Side-chain substitutions in a minibinder against a Streptomyces helix-turn-helix protein

A tryptophan was the only aromatic residue in the binding site of the target, a helix-turn-helix domain-containing protein from Streptomyces. It sat on a helical surface rich in alanine and leucine and bordered by charged side chains.

Target sequence: MPTAGERDYERLATLARRRRAELGLALNDVNAKAGGLSNRTWQRVEKGLEIRETNYVKIDGLLQWAPGSCLLVLDGGDPVPVADAADAPGFQKSPIPLSPDERAEQAREAVQLALVGTAKGATAEEIRAWSDQAVQELRKRGLI

Starting binder, 84 residues: SKEERAQELLNLFIEEIRENAEDPQDAEIIITLTEFGKKVFLKVLGSEKEVLESLKETAKIVAKFFDPDLVEIIEKTYDKFMAQ

Co-folded model of the target and the binder:
């Protein structure tokens, strides 16, 4: 049994499996991709494993739970089915994934760390310039 | 050539990252940053071995930020590539 303040991933796994069975959903690539996730991510949740924080809202969508339900369950609460959420005051429309600016910061940190470790002989100035170019490429591709 | 070998390895990483990532958008970010790393390493590193090792390490480091479970998949893909 988890201690106070710890997230209960096994509880979420149990409730998610139960909900999927209630909905008659198959755990497969087609259904996962329809929810914007890989099948691997869905399987991780049902195995009691942590997934990226911003992806829990996608699990909520797959299971027809109100946005935020996974996080409530992890904290010991109950999921709110979408039909019930229409009548539940105080629920926000949806949790928001990382903003584009937050994703840009994450990408910049990642590429800087990678270049420091792998671009032997590069100066700090070169690494900064290349990191800026990499972030600009991500923006150009619409990824941040 | 080292460019051709680096592109072969990158293509294998792309395939595995796309198939296994939690979030398809994160997959594309990891791929884009790894592609950028390839371009840098081809310019600044002299040997094929250094380019391939740096490409693998870059993919692993970037994956750790966005989808840490891909790190093992990237490492296995690299090991298979280097064994052929």
């Amino acid at each position: 049994m988890p201690t106070a303040g710890e997230r209960d991933y096994e509880r979420l796994a149990t409730l998610a499996r139960r909900r999927r069975a209630e909905l008659g959903l198959a755990l497969n690539d087609v259904n996962a991709k329809a929810g914007g996730l890989s099948n691997r991510t869905w399987q991780r949740v049902e195995k009691g494993l942590e997934i990226r924080e911003t992806n829990y809202v996608k699990i909520d969508g797959l299971l027809q739970w109100a946005p935020g339900s996974c996080l409530l369950v992890l904290d010991g609460g109950d999921p709110v089915p979408v039909a019930d959420a229409a009548d539940a005051p105080g629920f926000q429309k949806s949790p928001i994934p990382l903003s584009p600016d937050e994703r840009a910061e994450q990408a910049r940190e990642a590429v800087q760390l990678a270049l420091v470790g792998t671009a032997k002989g590069a100066t700090a100035e070169e690494i900064r310039a290349w990191s800026d170019q990499a972030v600009q490429e991500l923006r150009k591709r619409g990824l941040i | 050539s080292k460019e051709e070998r680096a592109q072969e390895l990158l293509n294998l990483f792309i395939e595995e990252i796309r198939e296994n990532a939690e979030d398809p958008q994160d997959a594309e970010i990891i791929i884009t940053l790894t592609e950028f790393g390839k371009k840098v390493f081809l310019k600044v590193l002299g040997s094929e071995k250094e380019v391939l090792e740096s490409l693998k390490e870059t993919a692993k480091i970037v994956a750790k930020f966005f989808d840490p479970d891909l790190v093992e998949i990237i490492e296995k893909t690299y090991d298979k590539f280097m064994a052929q």

The binder's second helix lay against that tryptophan, W130, and against target L138 and L143, while its third helix covered the target from Q106 to T118. All structures and outcomes here were computed rather than measured, and real binding may differ. Each candidate was made by substitution in the current lead, initially the starting binder, and compared with it.

1. D to E at position 69 left predicted binding about the same. In the fourth helix, aspartate had no stable target partner, whereas the longer glutamate formed a salt bridge with target R44. The added charge pair apparently counted for little and was not kept.

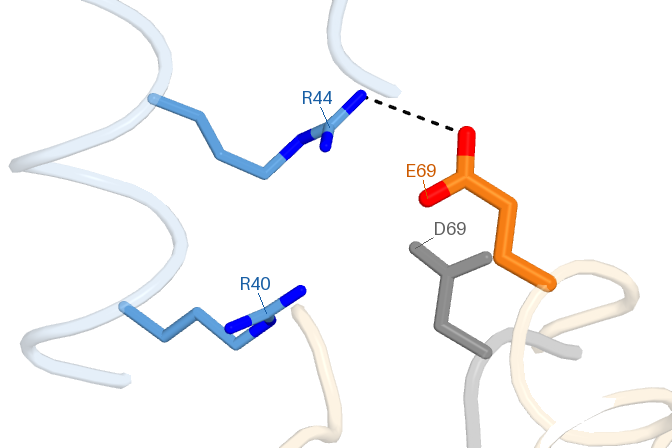
D to E at position 69 near target R40 and R44, with the old side chain gray, the new one orange and target residues blue. Only one of the repeated predictions is pictured each time, with dashes for its possible hydrogen bonds; some don't hold up in repeat predictions, and the text doesn't count them.

2. P to E at position 24 with V to I at position 40 was predicted to bind better and became the current lead. Both lay in the second helix. E24 grazed target K33 and G36, where proline had made no lasting contact, and I40 kept valine's contacts with target L115 and W130. Binder D67 also gained a salt bridge to target R52. Neither substitution could be credited separately.

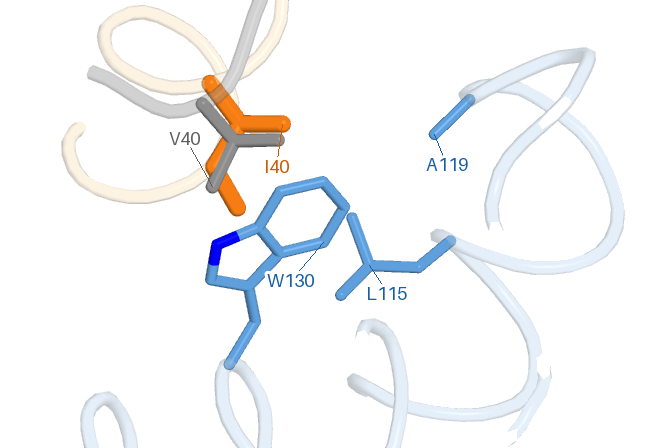
V to I at position 40, with target L115, A119 and W130.

3. S to K at position 54 weakened the modelled interaction. Lysine still touched target T118 from the third helix but lacked serine's hydrogen bond to its backbone. Binder contacts with target S38, R52 and A119 also disappeared. These losses, more than lysine itself, probably explained the decline.

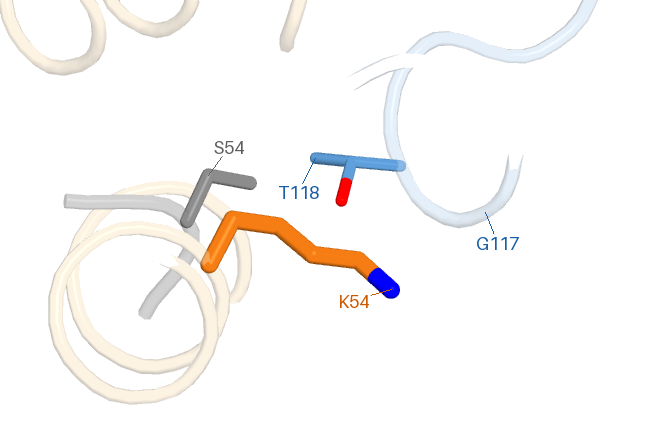
S to K at position 54, beside target G117 and T118.

4. F to L at position 41 had a positive predicted effect and was carried forward. The smaller second-helix residue stayed against target T118 and A119 but left target L115. Binder V44 now reached target A119, while binder S54 lost its hydrogen bond to target T118. Leucine may have let this end of the helix settle more comfortably.

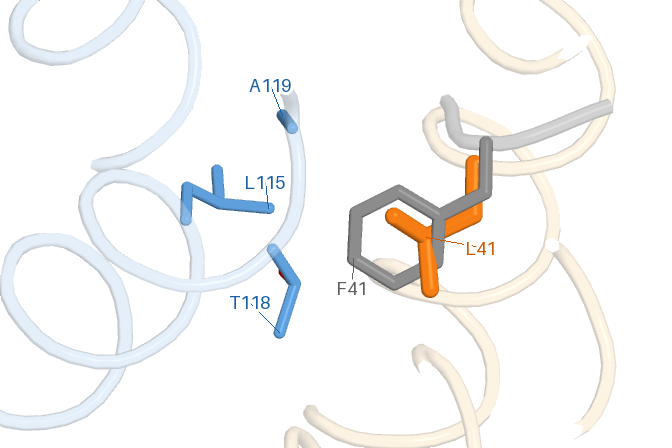
F to L at position 41, with target L115, T118 and A119.

5. D to Q at position 23 with F to L at position 36 was far inferior by the score. Neutralizing the loop aspartate removed its salt bridge to target K58. In the second helix, L36 kept target Q133 and A134 but exchanged W130 for E137. Either loss could have mattered, and contacts gained by binder L33 and S54 did not compensate.

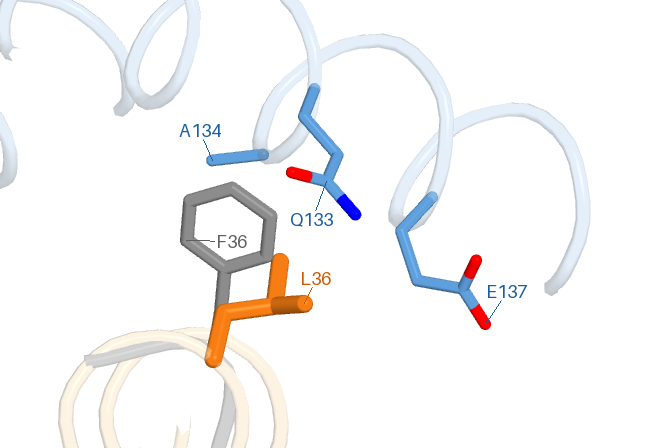
F to L at position 36 near target Q133, A134 and E137, with the old binder laid onto the new pose.

6. F to L at position 36, alone, was predicted to bind worse. Leucine again touched target Q133 and A134 but missed W130, suggesting that contact between the two aromatic rings was valuable. The steeper fall in candidate 5 implied that binder D23 contributed too.

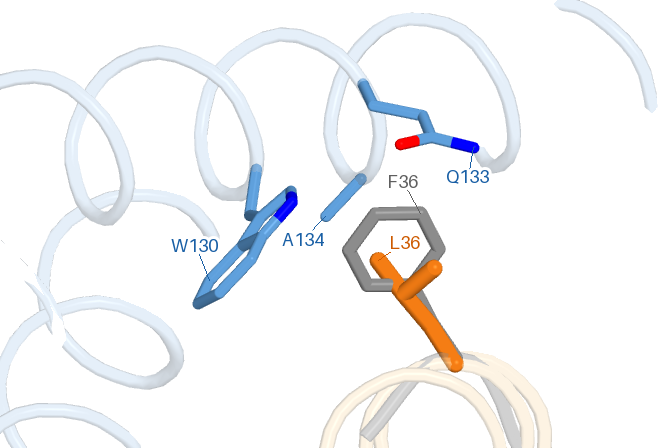
F to L at position 36, with target W130, Q133 and A134.

7. T to F at position 58 strengthened the modelled interaction and joined the current lead. Threonine, in the third helix, had touched target A114 and hydrogen-bonded to T118. Phenylalanine gave up that bond but spanned target A114 and L115, and binder L33 gained contact with target A134. Covering more nonpolar surface seemingly outweighed the polar bond.

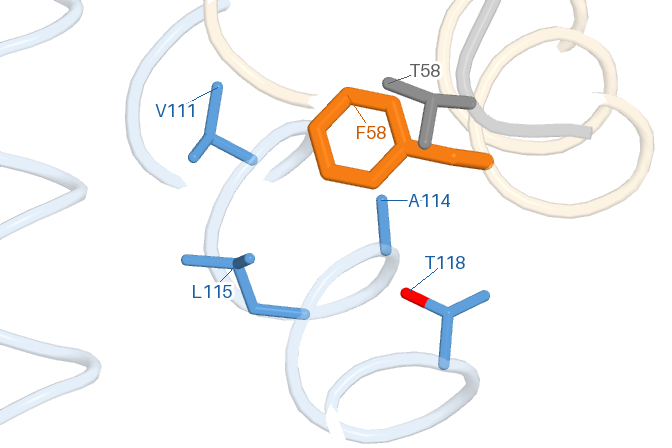
T to F at position 58, among target V111, A114, L115 and T118.

8. E to Q at position 35 had a neutral predicted effect and was not retained. The second-helix salt bridge to target R141 became a hydrogen bond, and binder E24 lost its bridge to target K33. An uncharged polar partner appeared sufficient for the arginine.

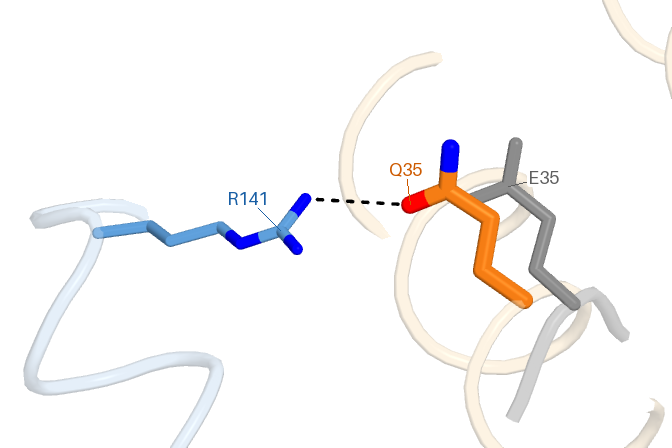
E to Q at position 35, facing target R141.

9. T to Y at position 32 with L to H at position 45 was about level by the score, so the current lead stood. On the second helix, tyrosine added target E137 to its contacts with L138 and R141 but lost threonine's hydrogen bond to R141. The loop histidine stayed against target K120 and bonded to the T118 backbone. Losses at target K33, N55 and A107 may have offset these gains.

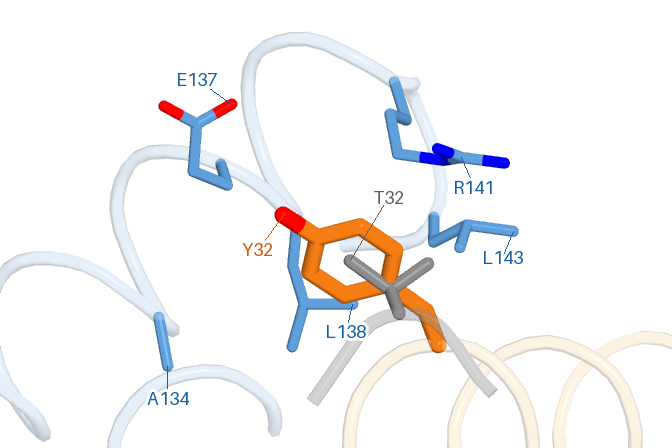
T to Y at position 32, with target E137, L138 and R141.

10. Q to M at position 25 with I to F at position 61 had a negative predicted effect. Methionine, in the second helix, rested against target L143 but lacked glutamine's hydrogen bond to its backbone. In the third helix, F61 kept target A114 but left L113 for G117 and T118. Binder E24 lost its salt bridge and binder F66 its contact with target R103. Either substitution could have been responsible.

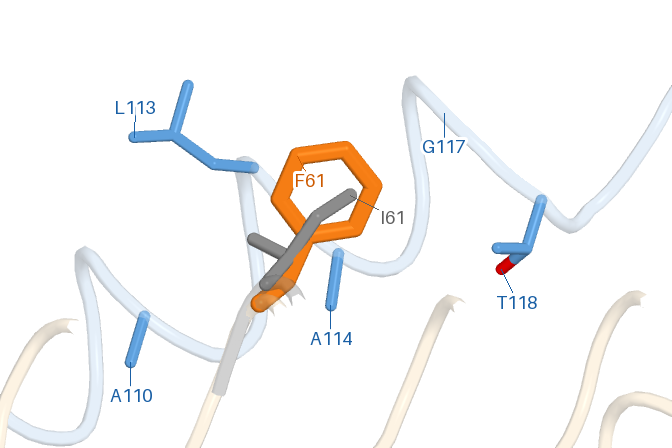
I to F at position 61, with target L113, A114, G117 and T118.

11. L to H at position 45, alone, made no clear difference to predicted binding and was dropped. Histidine preserved the contact with target K120 and added a hydrogen bond to the target T118 backbone, while binder S54 lost touch with that threonine. The two changes may have cancelled.

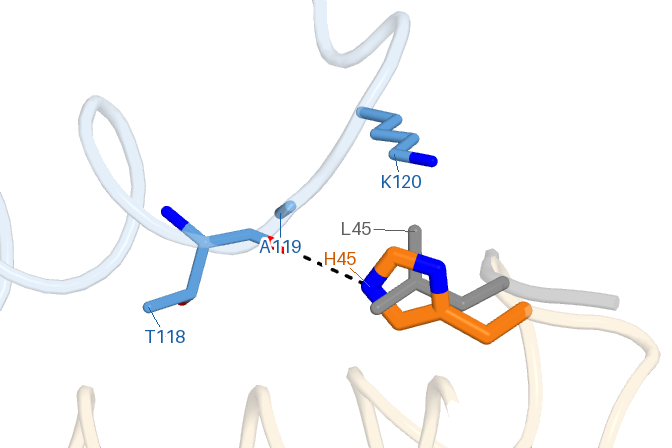
L to H at position 45, beside target T118, A119 and K120.

12. I to Y at position 40 with F to G at position 66 was predicted to bind far worse. Tyrosine kept target L115 and W130 and reached A119, which binder L41 and V44 no longer touched. Glycine made a backbone hydrogen bond to target R52 but gave up the ring's contacts with target R103, Q106 and A107. Removing that third-helix ring was a plausible cause, though crowding by tyrosine could not be excluded.

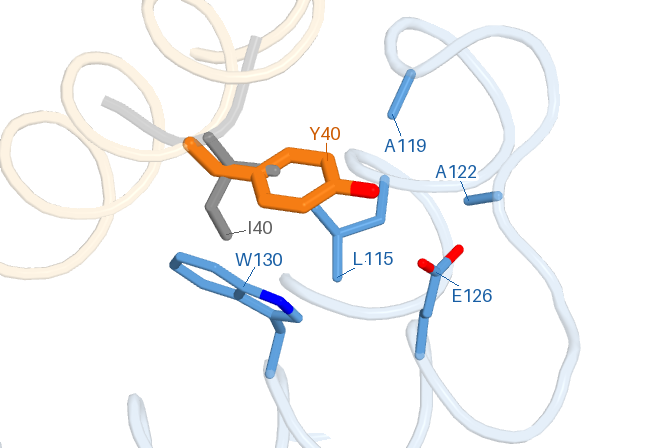
I to Y at position 40, with target L115, A119 and W130.

13. E to F at position 28 left the modelled interaction essentially unchanged and was not adopted. Both side chains leaned on target L143 from the second helix, so the ring found no new partner. Binder E24 lost its salt bridge without evident cost.

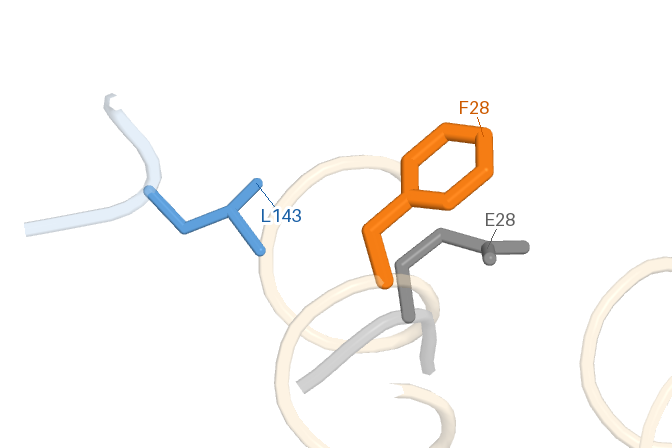
E to F at position 28, against target L143.

14. E to L at position 24 roughly tied by the score, and glutamate stayed. Leucine lost both the packing and the salt bridge with target K33, suggesting that this charge pair was dispensable.

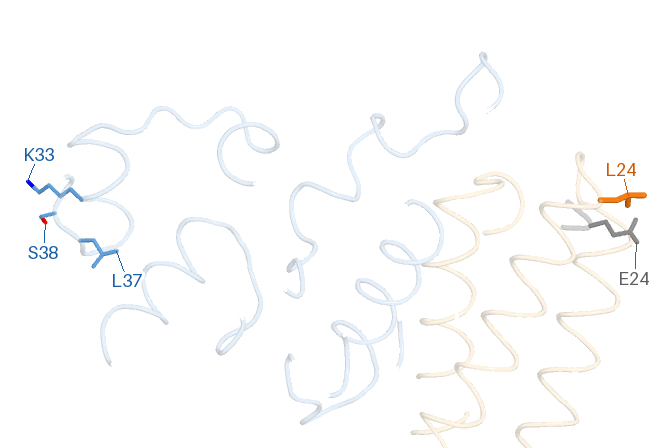
E to L at position 24, near target K33, L37 and S38.

15. I to K at position 40 was predicted to bind about as well, leaving the current lead in place. Lysine lost target L115 but still lay against W130, which binder V44 now touched too. Its long hydrocarbon stem may have stood in for isoleucine.

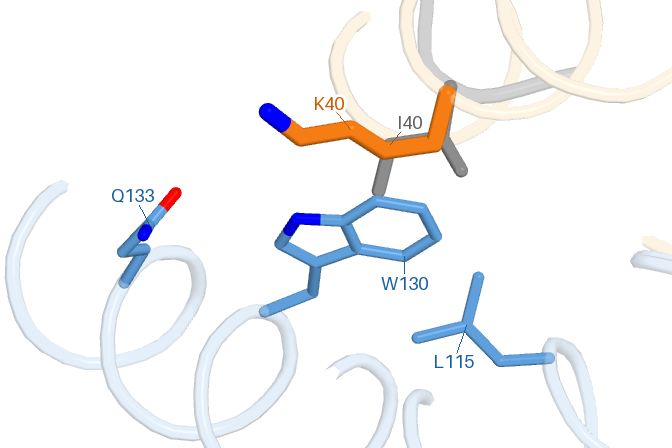
I to K at position 40, with target L115, W130 and Q133.

16. S to K at position 54, repeated on the current lead, had no appreciable predicted effect and was not kept. Both residues simply touched target T118. Serine had already lost the hydrogen bond at stake in candidate 3, which probably explained the different outcome.

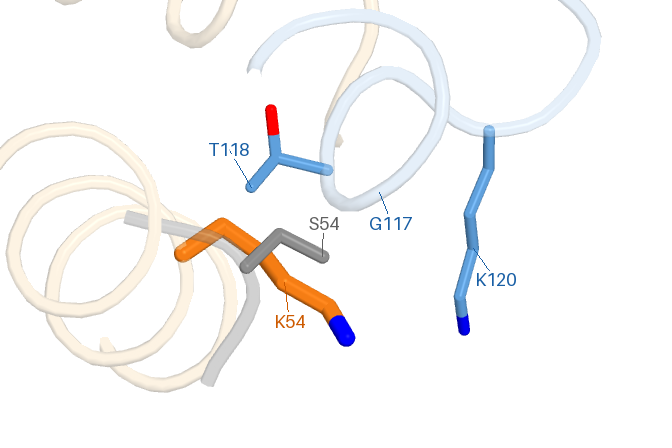
S to K at position 54, with target G117, T118 and K120.

17. L to Q at position 45 with S to K at position 54 held the modelled interaction about steady, and neither was carried forward. Glutamine traded contact with target K120 for a hydrogen bond to the T118 backbone, while lysine stayed against the same threonine. Some contacts with target N55, A119 and A134 lapsed, perhaps balancing the new bond.

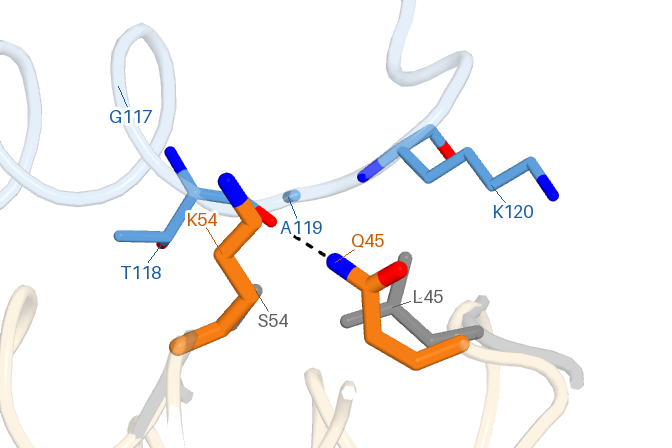
L to Q at position 45 and S to K at position 54, along target G117 to K120.

18. I to M at position 29 with L to H at position 45 was far inferior by the score. Binder I29, in the second helix, had nestled against target L138 and L143, and binder L45 against target K120. The candidate could not be placed reliably, so no new contacts explained the result. Because H45 alone was neutral, the likely cause was replacing branched isoleucine with flexible methionine.

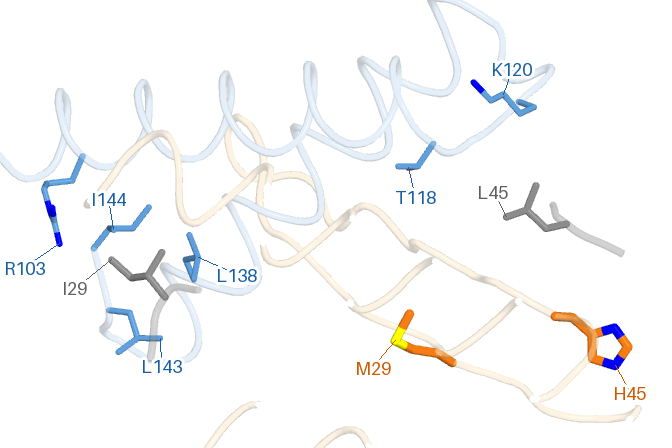
I to M at position 29 and L to H at position 45, laid onto the earlier design's pose, with target T118, K120, L138 and L143.

The best design overall was candidate 7, which had a confidently modelled interface and was predicted to bind far better than the start. It carried P to E at position 24, V to I at position 40, F to L at position 41 and T to F at position 58.

Final sequence: SKEERAQELLNLFIEEIRENAEDEQDAEIIITLTEFGKKILLKVLGSEKEVLESLKEFAKIVAKFFDPDLVEIIEKTYDKFMAQ

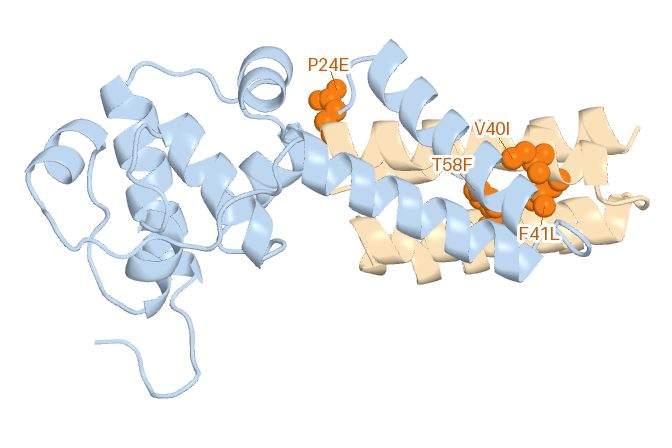
The final complex, with the target pale blue, the binder pale orange and side chains that differ from the start as orange spheres.

The predictions favored well-fitted nonpolar side chains on the target's A114 to A119 stretch, namely phenylalanine at binder position 58 and leucine over phenylalanine at 41, together with phenylalanine at 36 against target W130. Paired substitutions suggested, less firmly, keeping binder I29 against target L138 and L143, binder F66 against target R103, Q106 and A107, and binder D23 opposite target K58. Binder positions 24, 28, 35, 40 and 45 tolerated quite different chemistry, and extra polar bonds from 45 or 69 brought no predicted gain. The predictions argued against shrinking the ring at 36, replacing binder Q25 and I61 together with methionine and phenylalanine, or putting lysine at 54 while serine still bonded to the target backbone.